Designing a nanobody against a periplasmic protein from Campylobacterota

A proline in a helix, with isoleucine, phenylalanine and leucine close by, marks the binding site on this periplasmic protein from Campylobacterota. The site also includes strands and loops carrying lysines and an arginine. All structures here are computer models, and every effect on binding is a prediction drawn from them, not a measurement.

Target sequence: MKIKYLYILLLAPLLSFAELNIEKVNEALSSIESDKKLSYFSNNKSLMTKLKITKTDSIKKADILLFPKNKSSKKIIIVDSYSELKKDKKSIGAIYVKKGRTQIMFVDERLKKNGLRISNSKYRINECNLNPICFLNLTK

Starting nanobody: DVQLVESGGGLVQPGGSLRLSCAASESIADVIMVAWYRQGPGEQRELVAVIGMDGDAAYADSVKGRFTISRDNAKNMVYLLMSNLRPEDTAVYYCNRDFGEPWGQGTQVTVSS

Computed backbone of the complex, before any changes:
């Protein structure tokens, strides 16, 4: 009796901290606008089955790479950390979990450079939001 | 969303130090930027210091080398350590997110001999 209930209790809390909020991710990705239909590639098959975006199994055919393991490609990407968003200018945005909350942000200038835009302002940030020195200089 | 409340101001002599606190109503781990501003008598509010999500910071020239901004995400706090204070640092100090409004009540710092 004790061991069975202990196993159930141990599983429940761990599952709640690890996962992206799929509804928020679908909302954010669907708000990216382009003149053509965008196709996405990711190595994370489990995630891709849950997303409502147009998918491809080919890196060559993809317009955007989600969470690529190899970042040597010249394609634009969505990364899974804030630090990678700051470092890699091919990244148009980041989607990740921090302390149980799904973080979603897209850099407006990088979207525009690639013929993209995002209509939902809750997911839109500027380059200077990633750079305190830049932000400080805007207020002068 | 996240509400920020300032505290820690007071009266201090020139050359003194104070640490201002900015308490957040919920987690600040996903707040991209937090900034300290100040407004002196009859002056416009000016940005003093800003700290990003990963702890990188920038300072206005007037306070560079004397003020240090920091964030403690575990405690949902942002701090402004002010050292070598001068009479011209006298102001109401505000902490805020990178998009401005609404402003809190602020905390008064008075540097007077």
């Amino acid at each position: 009796m004790k061991i069975k209930y202990l196993y159930i209790l141990l599983l429940a809390p761990l599952l709640s901290f690890a996962e992206l909020n799929i509804e928020k991710v679908n909302e954010a990705l669907s708000s990216i606008e382009s003149d053509k239909k965008l196709s996405y590639f990711s190595n994370n098959k489990s995630l891709m089955t849950k997303l409502k975006i147009t998918k491809t199994d080919s890196i060559k055919k993809a317009d955007i790479l989600l969470f690529p393991k190899n970042k040597s490609s010249k394609k634009i990407i969505i990364v899974d950390s804030y630090s990678e968003l700051k470092k890699d200018k091919k990244s148009i945005g980041a989607i990740y979990v921090k302390k149980g909350r799904t973080q979603i942000m897209f850099v407006d200038e990088r979207l525009k450079k690639n013929g993209l835009r995002i209509s939902n302002s809750k997911y839109r940030i500027n380059e200077c939001n990633l750079n305190p020195i830049c932000f400080l200089n805007l207020t002068k | 969303d996240v509400q920020l409340v300032e505290s820690g101001g007071g009266l201090v002599q020139p050359g003194g130090s104070l640490r201002l606190s900015c308490a957040a109503s919920e987690s600040i781990a996903d707040v991209i930027m937090v900034a300290w501003y100040r407004q002196g008598p009859g002056e416009q509010r000016e940005l003093v210091a800003v700290i990003g999500m990963d702890g990188d910071a920038a300072y206005a020239d007037s306070v560079k080398g004397r003020f240090t901004i920091s964030r403690d995400n575990a405690k949902n706090m942002v701090y402004l350590l002010m050292s070598n204070l001068r009479p011209e640092d006298t102001a109401v100090y505000y902490c805020n997110r990178d998009f401005g409004e609404p402003w809190g009540q602020g905390t008064q710092v008075t540097v007077s001999s």

Numbering runs sequentially along each chain, not by an antibody scheme. Each round edits the parent sequence, the best design so far, and is compared with it.

Round 1. A58P, in CDR2, is predicted to be severely damaging. Like the alanine, the binder's Pro58 lies against target Pro132, Ile133 and Leu136. The losses are elsewhere: binder Asp56 gives up its salt bridge to target Lys86, while binder Asp30 and Met33 leave target Gln103 and Asn131, respectively. Proline restricts the backbone and lacks an amide hydrogen, so it may distort CDR2 and shift the whole nanobody.

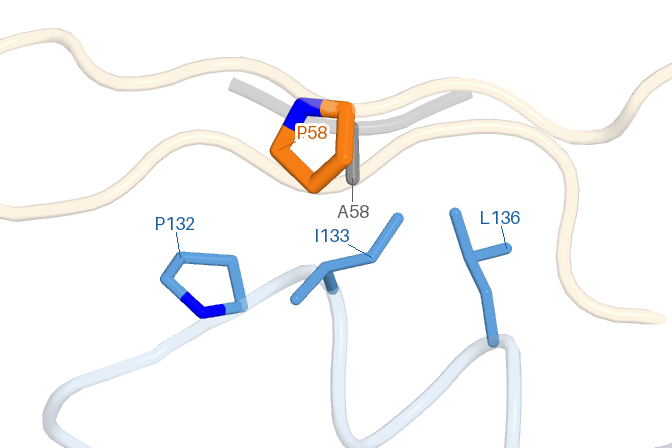
A58P with the old side chain in gray, the new one in orange, and target Pro132, Ile133 and Leu136 in blue. Dashes in these pictures mark polar contacts in a single prediction; the text counts only contacts that most of the models share.

Round 2. With D54Y/D56Y, the nanobody is predicted to bind far worse. In the parent, both CDR2 aspartates pair with target Lys86; Asp54 also rests on target Tyr82, and Asp56 on target Pro132. The double tyrosine variant has no dependable modelled position. Lost charge and added bulk are both plausible causes.

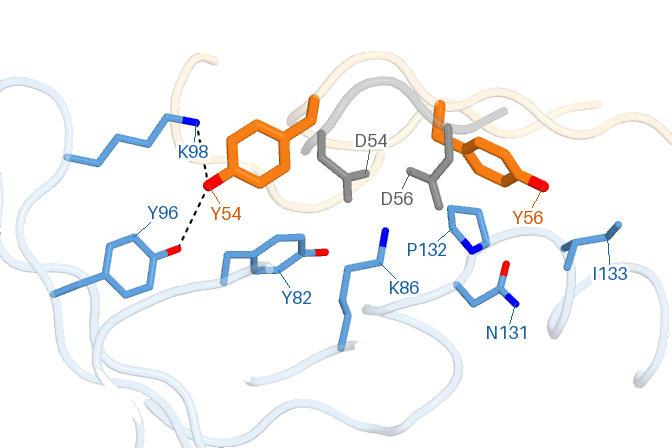
D54Y/D56Y near target Tyr82, Lys86 and Pro132.

Round 3. M33V/A58F is predicted to destabilize the complex greatly. The binder's Met33, in CDR1, normally spreads across target Asn129, Asn131, Pro132 and Phe135. Valine may be too short for this, and phenylalanine too large for the space Ala58 fills. The variant cannot be placed reliably, and the two effects cannot be separated.

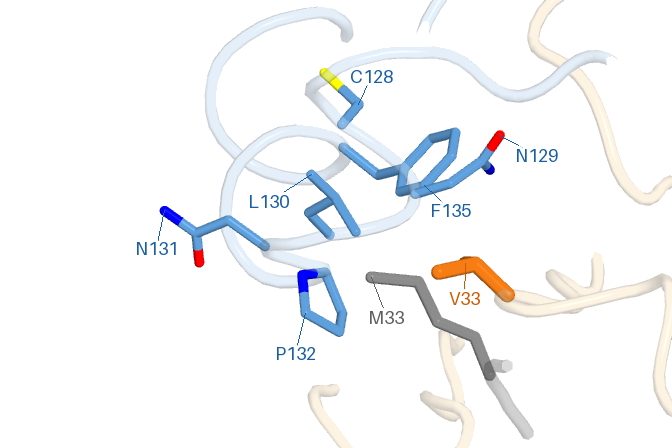
M33V among target Asn129, Asn131, Pro132 and Phe135.

Round 4. F99L, in CDR3, is predicted to be tolerated, with essentially no change. The binder's Phe99 only grazes target Asn129, and leucine makes no lasting contact. Binder Asp30 also slips off target Gln103. The aromatic ring apparently contributes little in this design, and the parent is retained.

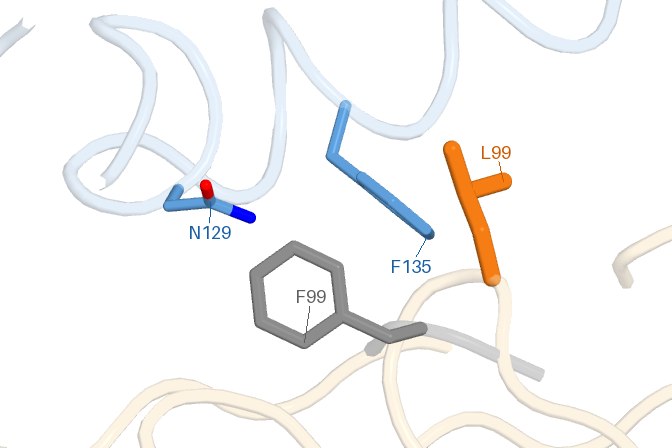
F99L beside target Asn129 and Phe135.

Round 5. D30N, in CDR1, is expected to enhance affinity. The binder's Asp30 forms a salt bridge with target Arg101 and leans on target Gln103. Asn30 loses the bridge but keeps Gln103, and both packs against target Lys98 and hydrogen-bonds to its backbone. Next door, binder Ala29 gains a backbone hydrogen bond to Lys98 and contact with target Lys99. Unlike a carboxylate, an amide can donate hydrogen bonds, which may help the loop settle here. This variant becomes the parent sequence.

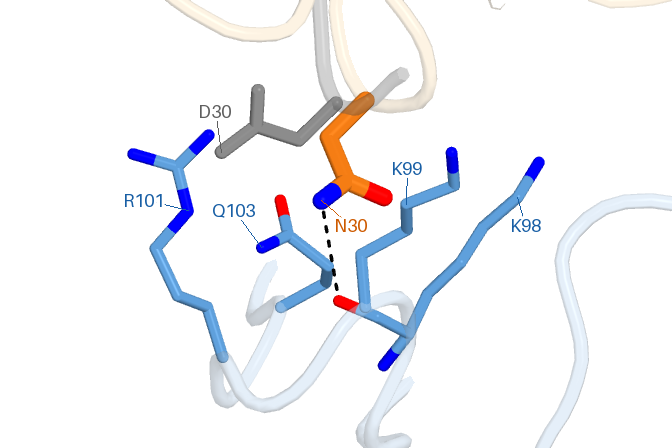
D30N with target Lys98, Lys99, Arg101 and Gln103.

Round 6. With D98Y, in CDR3, the modelled interaction gets weaker. The binder's Asp98 has no consistent partner, whereas tyrosine hydrogen-bonds to target Asn129 and lies against it and target Phe135. Meanwhile, binder Phe99 loses the contact it has with Phe135 in the current parent. The rings may compete for one surface, though the contacts do not fully explain the decline.

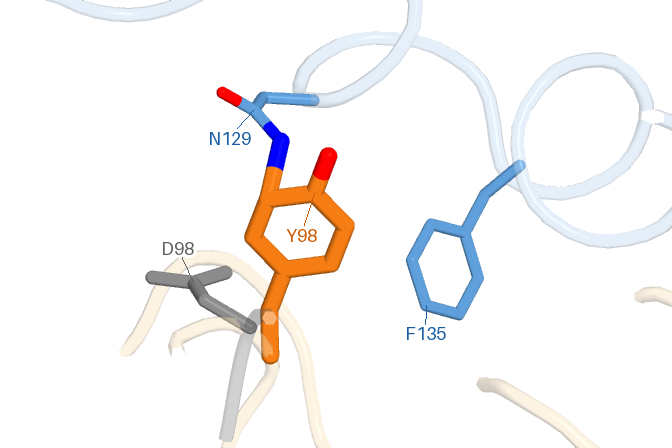
D98Y next to target Asn129 and Phe135.

Round 7. A58I/F99V is expected to reduce affinity sharply. The edits replace the binder's Ala58, which faces target Pro132, Ile133 and Leu136, and its Phe99, which rests on target Phe135. No convincing arrangement of the complex emerges. Crowding at position 58 would fit the earlier rounds, but valine at 99 is not tested alone.

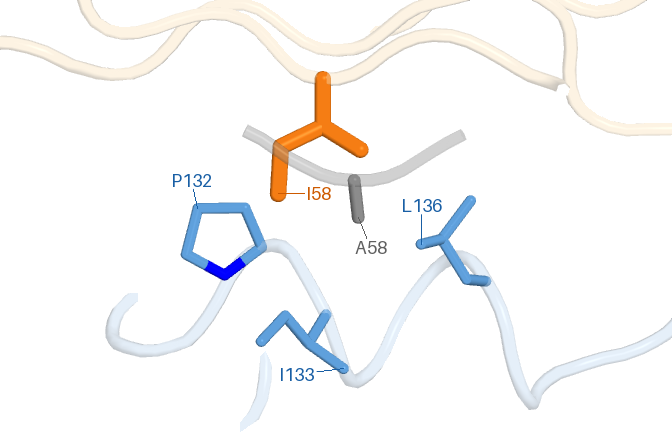
A58I facing target Pro132, Ile133 and Leu136.

Round 8. N30W/V50M is predicted to be highly damaging. Tryptophan removes the binder amide that bonds to the backbone of target Lys98, and methionine lengthens CDR2's Val50, which sits on target Pro132 and Phe135. Either larger side chain could disturb the fit, but the modelled binding mode is too uncertain to say which.

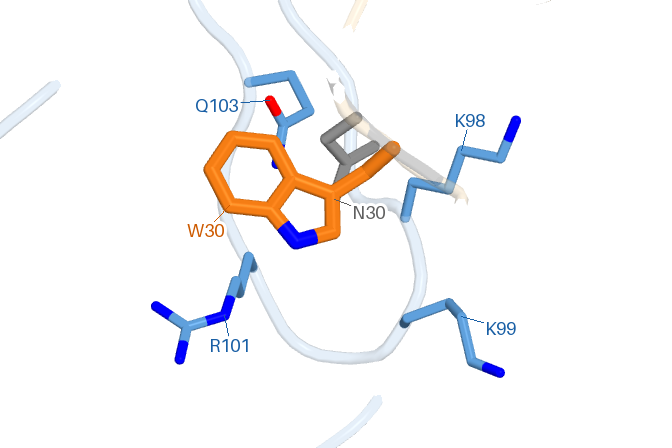
N30W near target Lys98, Lys99, Arg101 and Gln103.

Round 9. The I32H/A57F variant is predicted to bind worse. In CDR1, His32 keeps isoleucine's contacts with target Met105 and Ile125 but drops target Asn129. In CDR2, Phe57 only brushes target Pro132, as alanine does. Binder Asn30 gains a hydrogen bond to target Gln103, yet binder Glu26 loses its salt bridge to target Arg101, and Ala29 lets go of target Lys98 and Lys99. A polar ring on a hydrophobic patch may unsettle CDR1, although Phe57 could share responsibility.

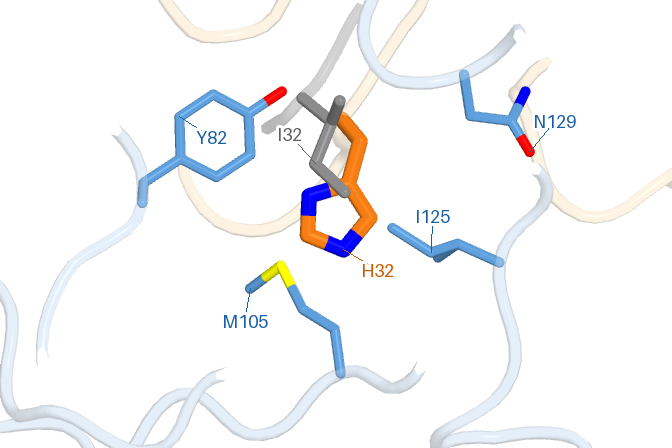
I32H with target Tyr82, Met105, Ile125 and Asn129.

Round 10. The modelled interaction gets much weaker with D54Y/Y59V, both in CDR2. The binder's Asp54 pairs with target Lys86 in the parent, while its Tyr59 merely skims target Leu136. The variant's position is unresolved. Losing the salt bridge is a reasonable suspect, as in round 2, but D54Y again has a companion edit.

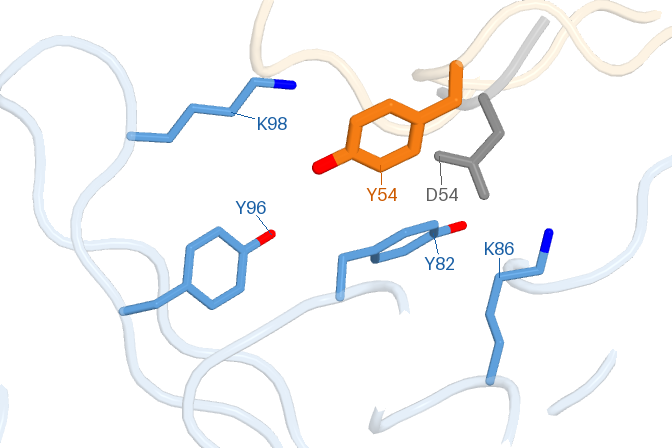
D54Y near target Tyr82 and Lys86.

Round 11. I32L/D98E is predicted to stabilize the complex. The binder's Leu32 holds on to target Met105 and Ile125 and exchanges target Asn129 for Tyr82. Its Glu98 lightly touches target Asn129 and Phe135, where aspartate has no settled contact. Leucine branches farther from the backbone than isoleucine and may suit the hydrophobic patch better, but the gain belongs to the pair. Both edits pass into the parent sequence.

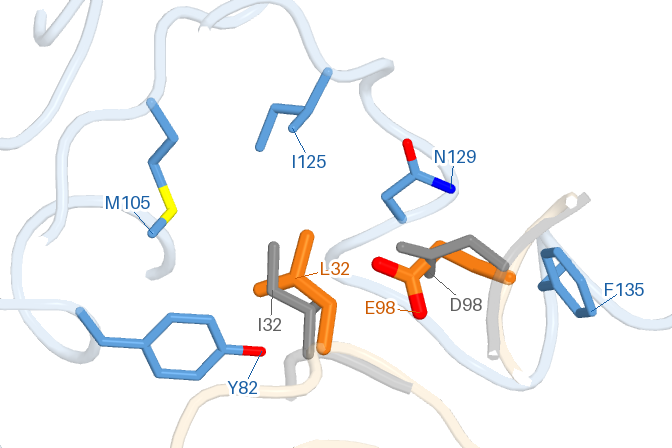
I32L/D98E with target Tyr82, Met105, Ile125, Asn129 and Phe135.

Round 12. L32K/V50A is predicted to destabilize the complex severely. Lysine puts a charge where the binder's Leu32 meets target Tyr82, Met105 and Ile125, and alanine trims the side chain covering target Pro132 and Phe135. Both could weaken hydrophobic packing, but there is no trustworthy model in which to check.

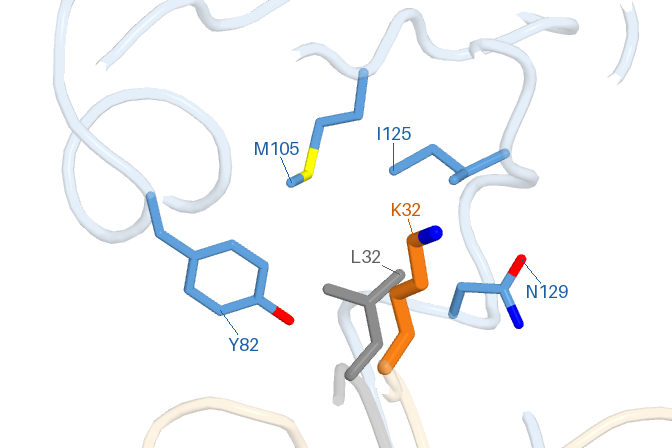
L32K among target Tyr82, Met105 and Ile125.

Round 13. A large drop in affinity is expected from D56E/A58Y, for which the docking remains uncertain. Glutamate keeps the charge with which the binder's Asp56 engages target Lys86, but is one carbon longer. Tyrosine again enlarges the small residue facing target Pro132, Ile133 and Leu136. Crowding would fit the other replacements of Ala58, though glutamate's geometry may matter too.

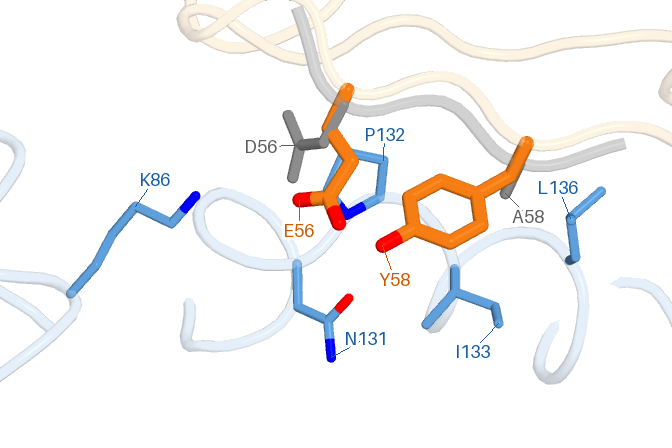
D56E/A58Y near target Lys86, Pro132, Ile133 and Leu136.

Round 14. L32V is predicted to be strongly damaging. The binder's Val32 still meets target Tyr82 and Met105, but trades target Ile125 for Asn129. Binder Ala29 and Asn30 lose their hydrogen bonds to target Lys98, and Ala29 leaves target Lys99. The shorter side chain probably seats CDR1 differently, so that removing one carbon disturbs contacts several residues away.

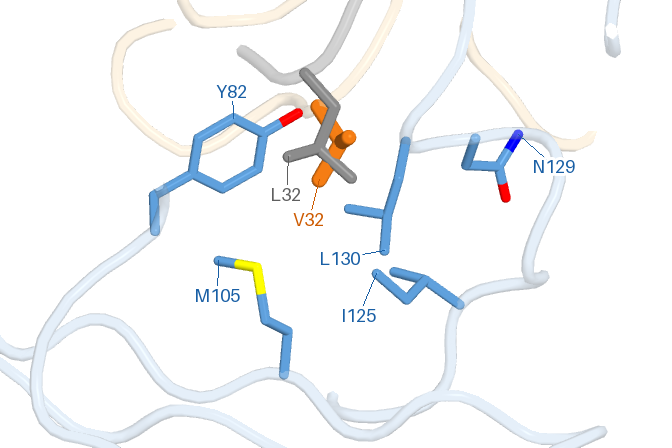
L32V with target Tyr82, Met105, Ile125 and Asn129.

Round 15. Y59K is predicted to be tolerated, leaving binding about the same. Lysine, like the binder's tyrosine, makes only glancing contact with target Leu136. This position seems peripheral enough to accept quite different chemistry, and the parent stands.

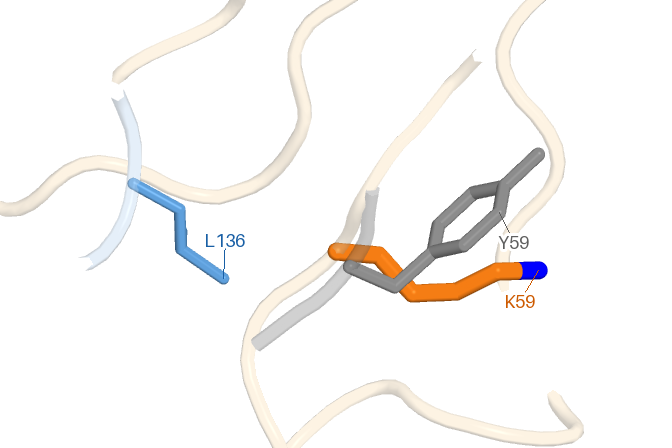
Y59K beside target Leu136.

The best design overall comes from round 11 and carries D30N/I32L/D98E. It is predicted to bind far better than the starting nanobody, with moderate confidence in the modelled interface.

Final nanobody: DVQLVESGGGLVQPGGSLRLSCAASESIANVLMVAWYRQGPGEQRELVAVIGMDGDAAYADSVKGRFTISRDNAKNMVYLLMSNLRPEDTAVYYCNREFGEPWGQGTQVTVSS

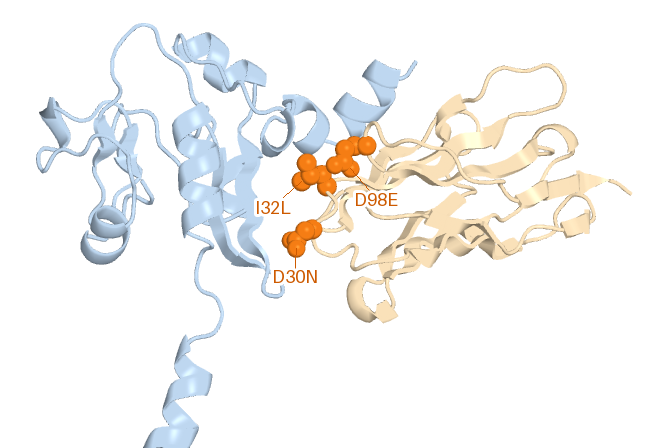
The whole final complex, with the target in pale blue, the binder in pale orange and the side chains that differ from the start as orange spheres.

For this target, the predictions favor an interface carried mainly by CDR1 and CDR2. In CDR1, they favor the neutral amide of Asn30, which bonds to the backbone of target Lys98 alongside Ala29, while Glu26 pairs with target Arg101. Binder position 32 suits an aliphatic side chain long enough to span target Tyr82, Met105 and Ile125, as leucine does. Valine is disfavored there, as are the variants containing histidine or lysine.

Around target Pro132, Phe135 and Leu136, the favored design keeps a hydrophobic surface of Met33, framework Leu47, Val50 and a small Ala58. Binder Asp54 and Asp56 supply negative charge for target Lys86, and Met53 covers target Tyr82. Several of these residues are changed only in pairs or not at all, so their individual importance is uncertain. Binder positions 59 and 99 allow some variation. The predictions argue against proline at 58 and tyrosine at 98 and, more tentatively, against bulk at 58 or tyrosine in place of the CDR2 aspartates.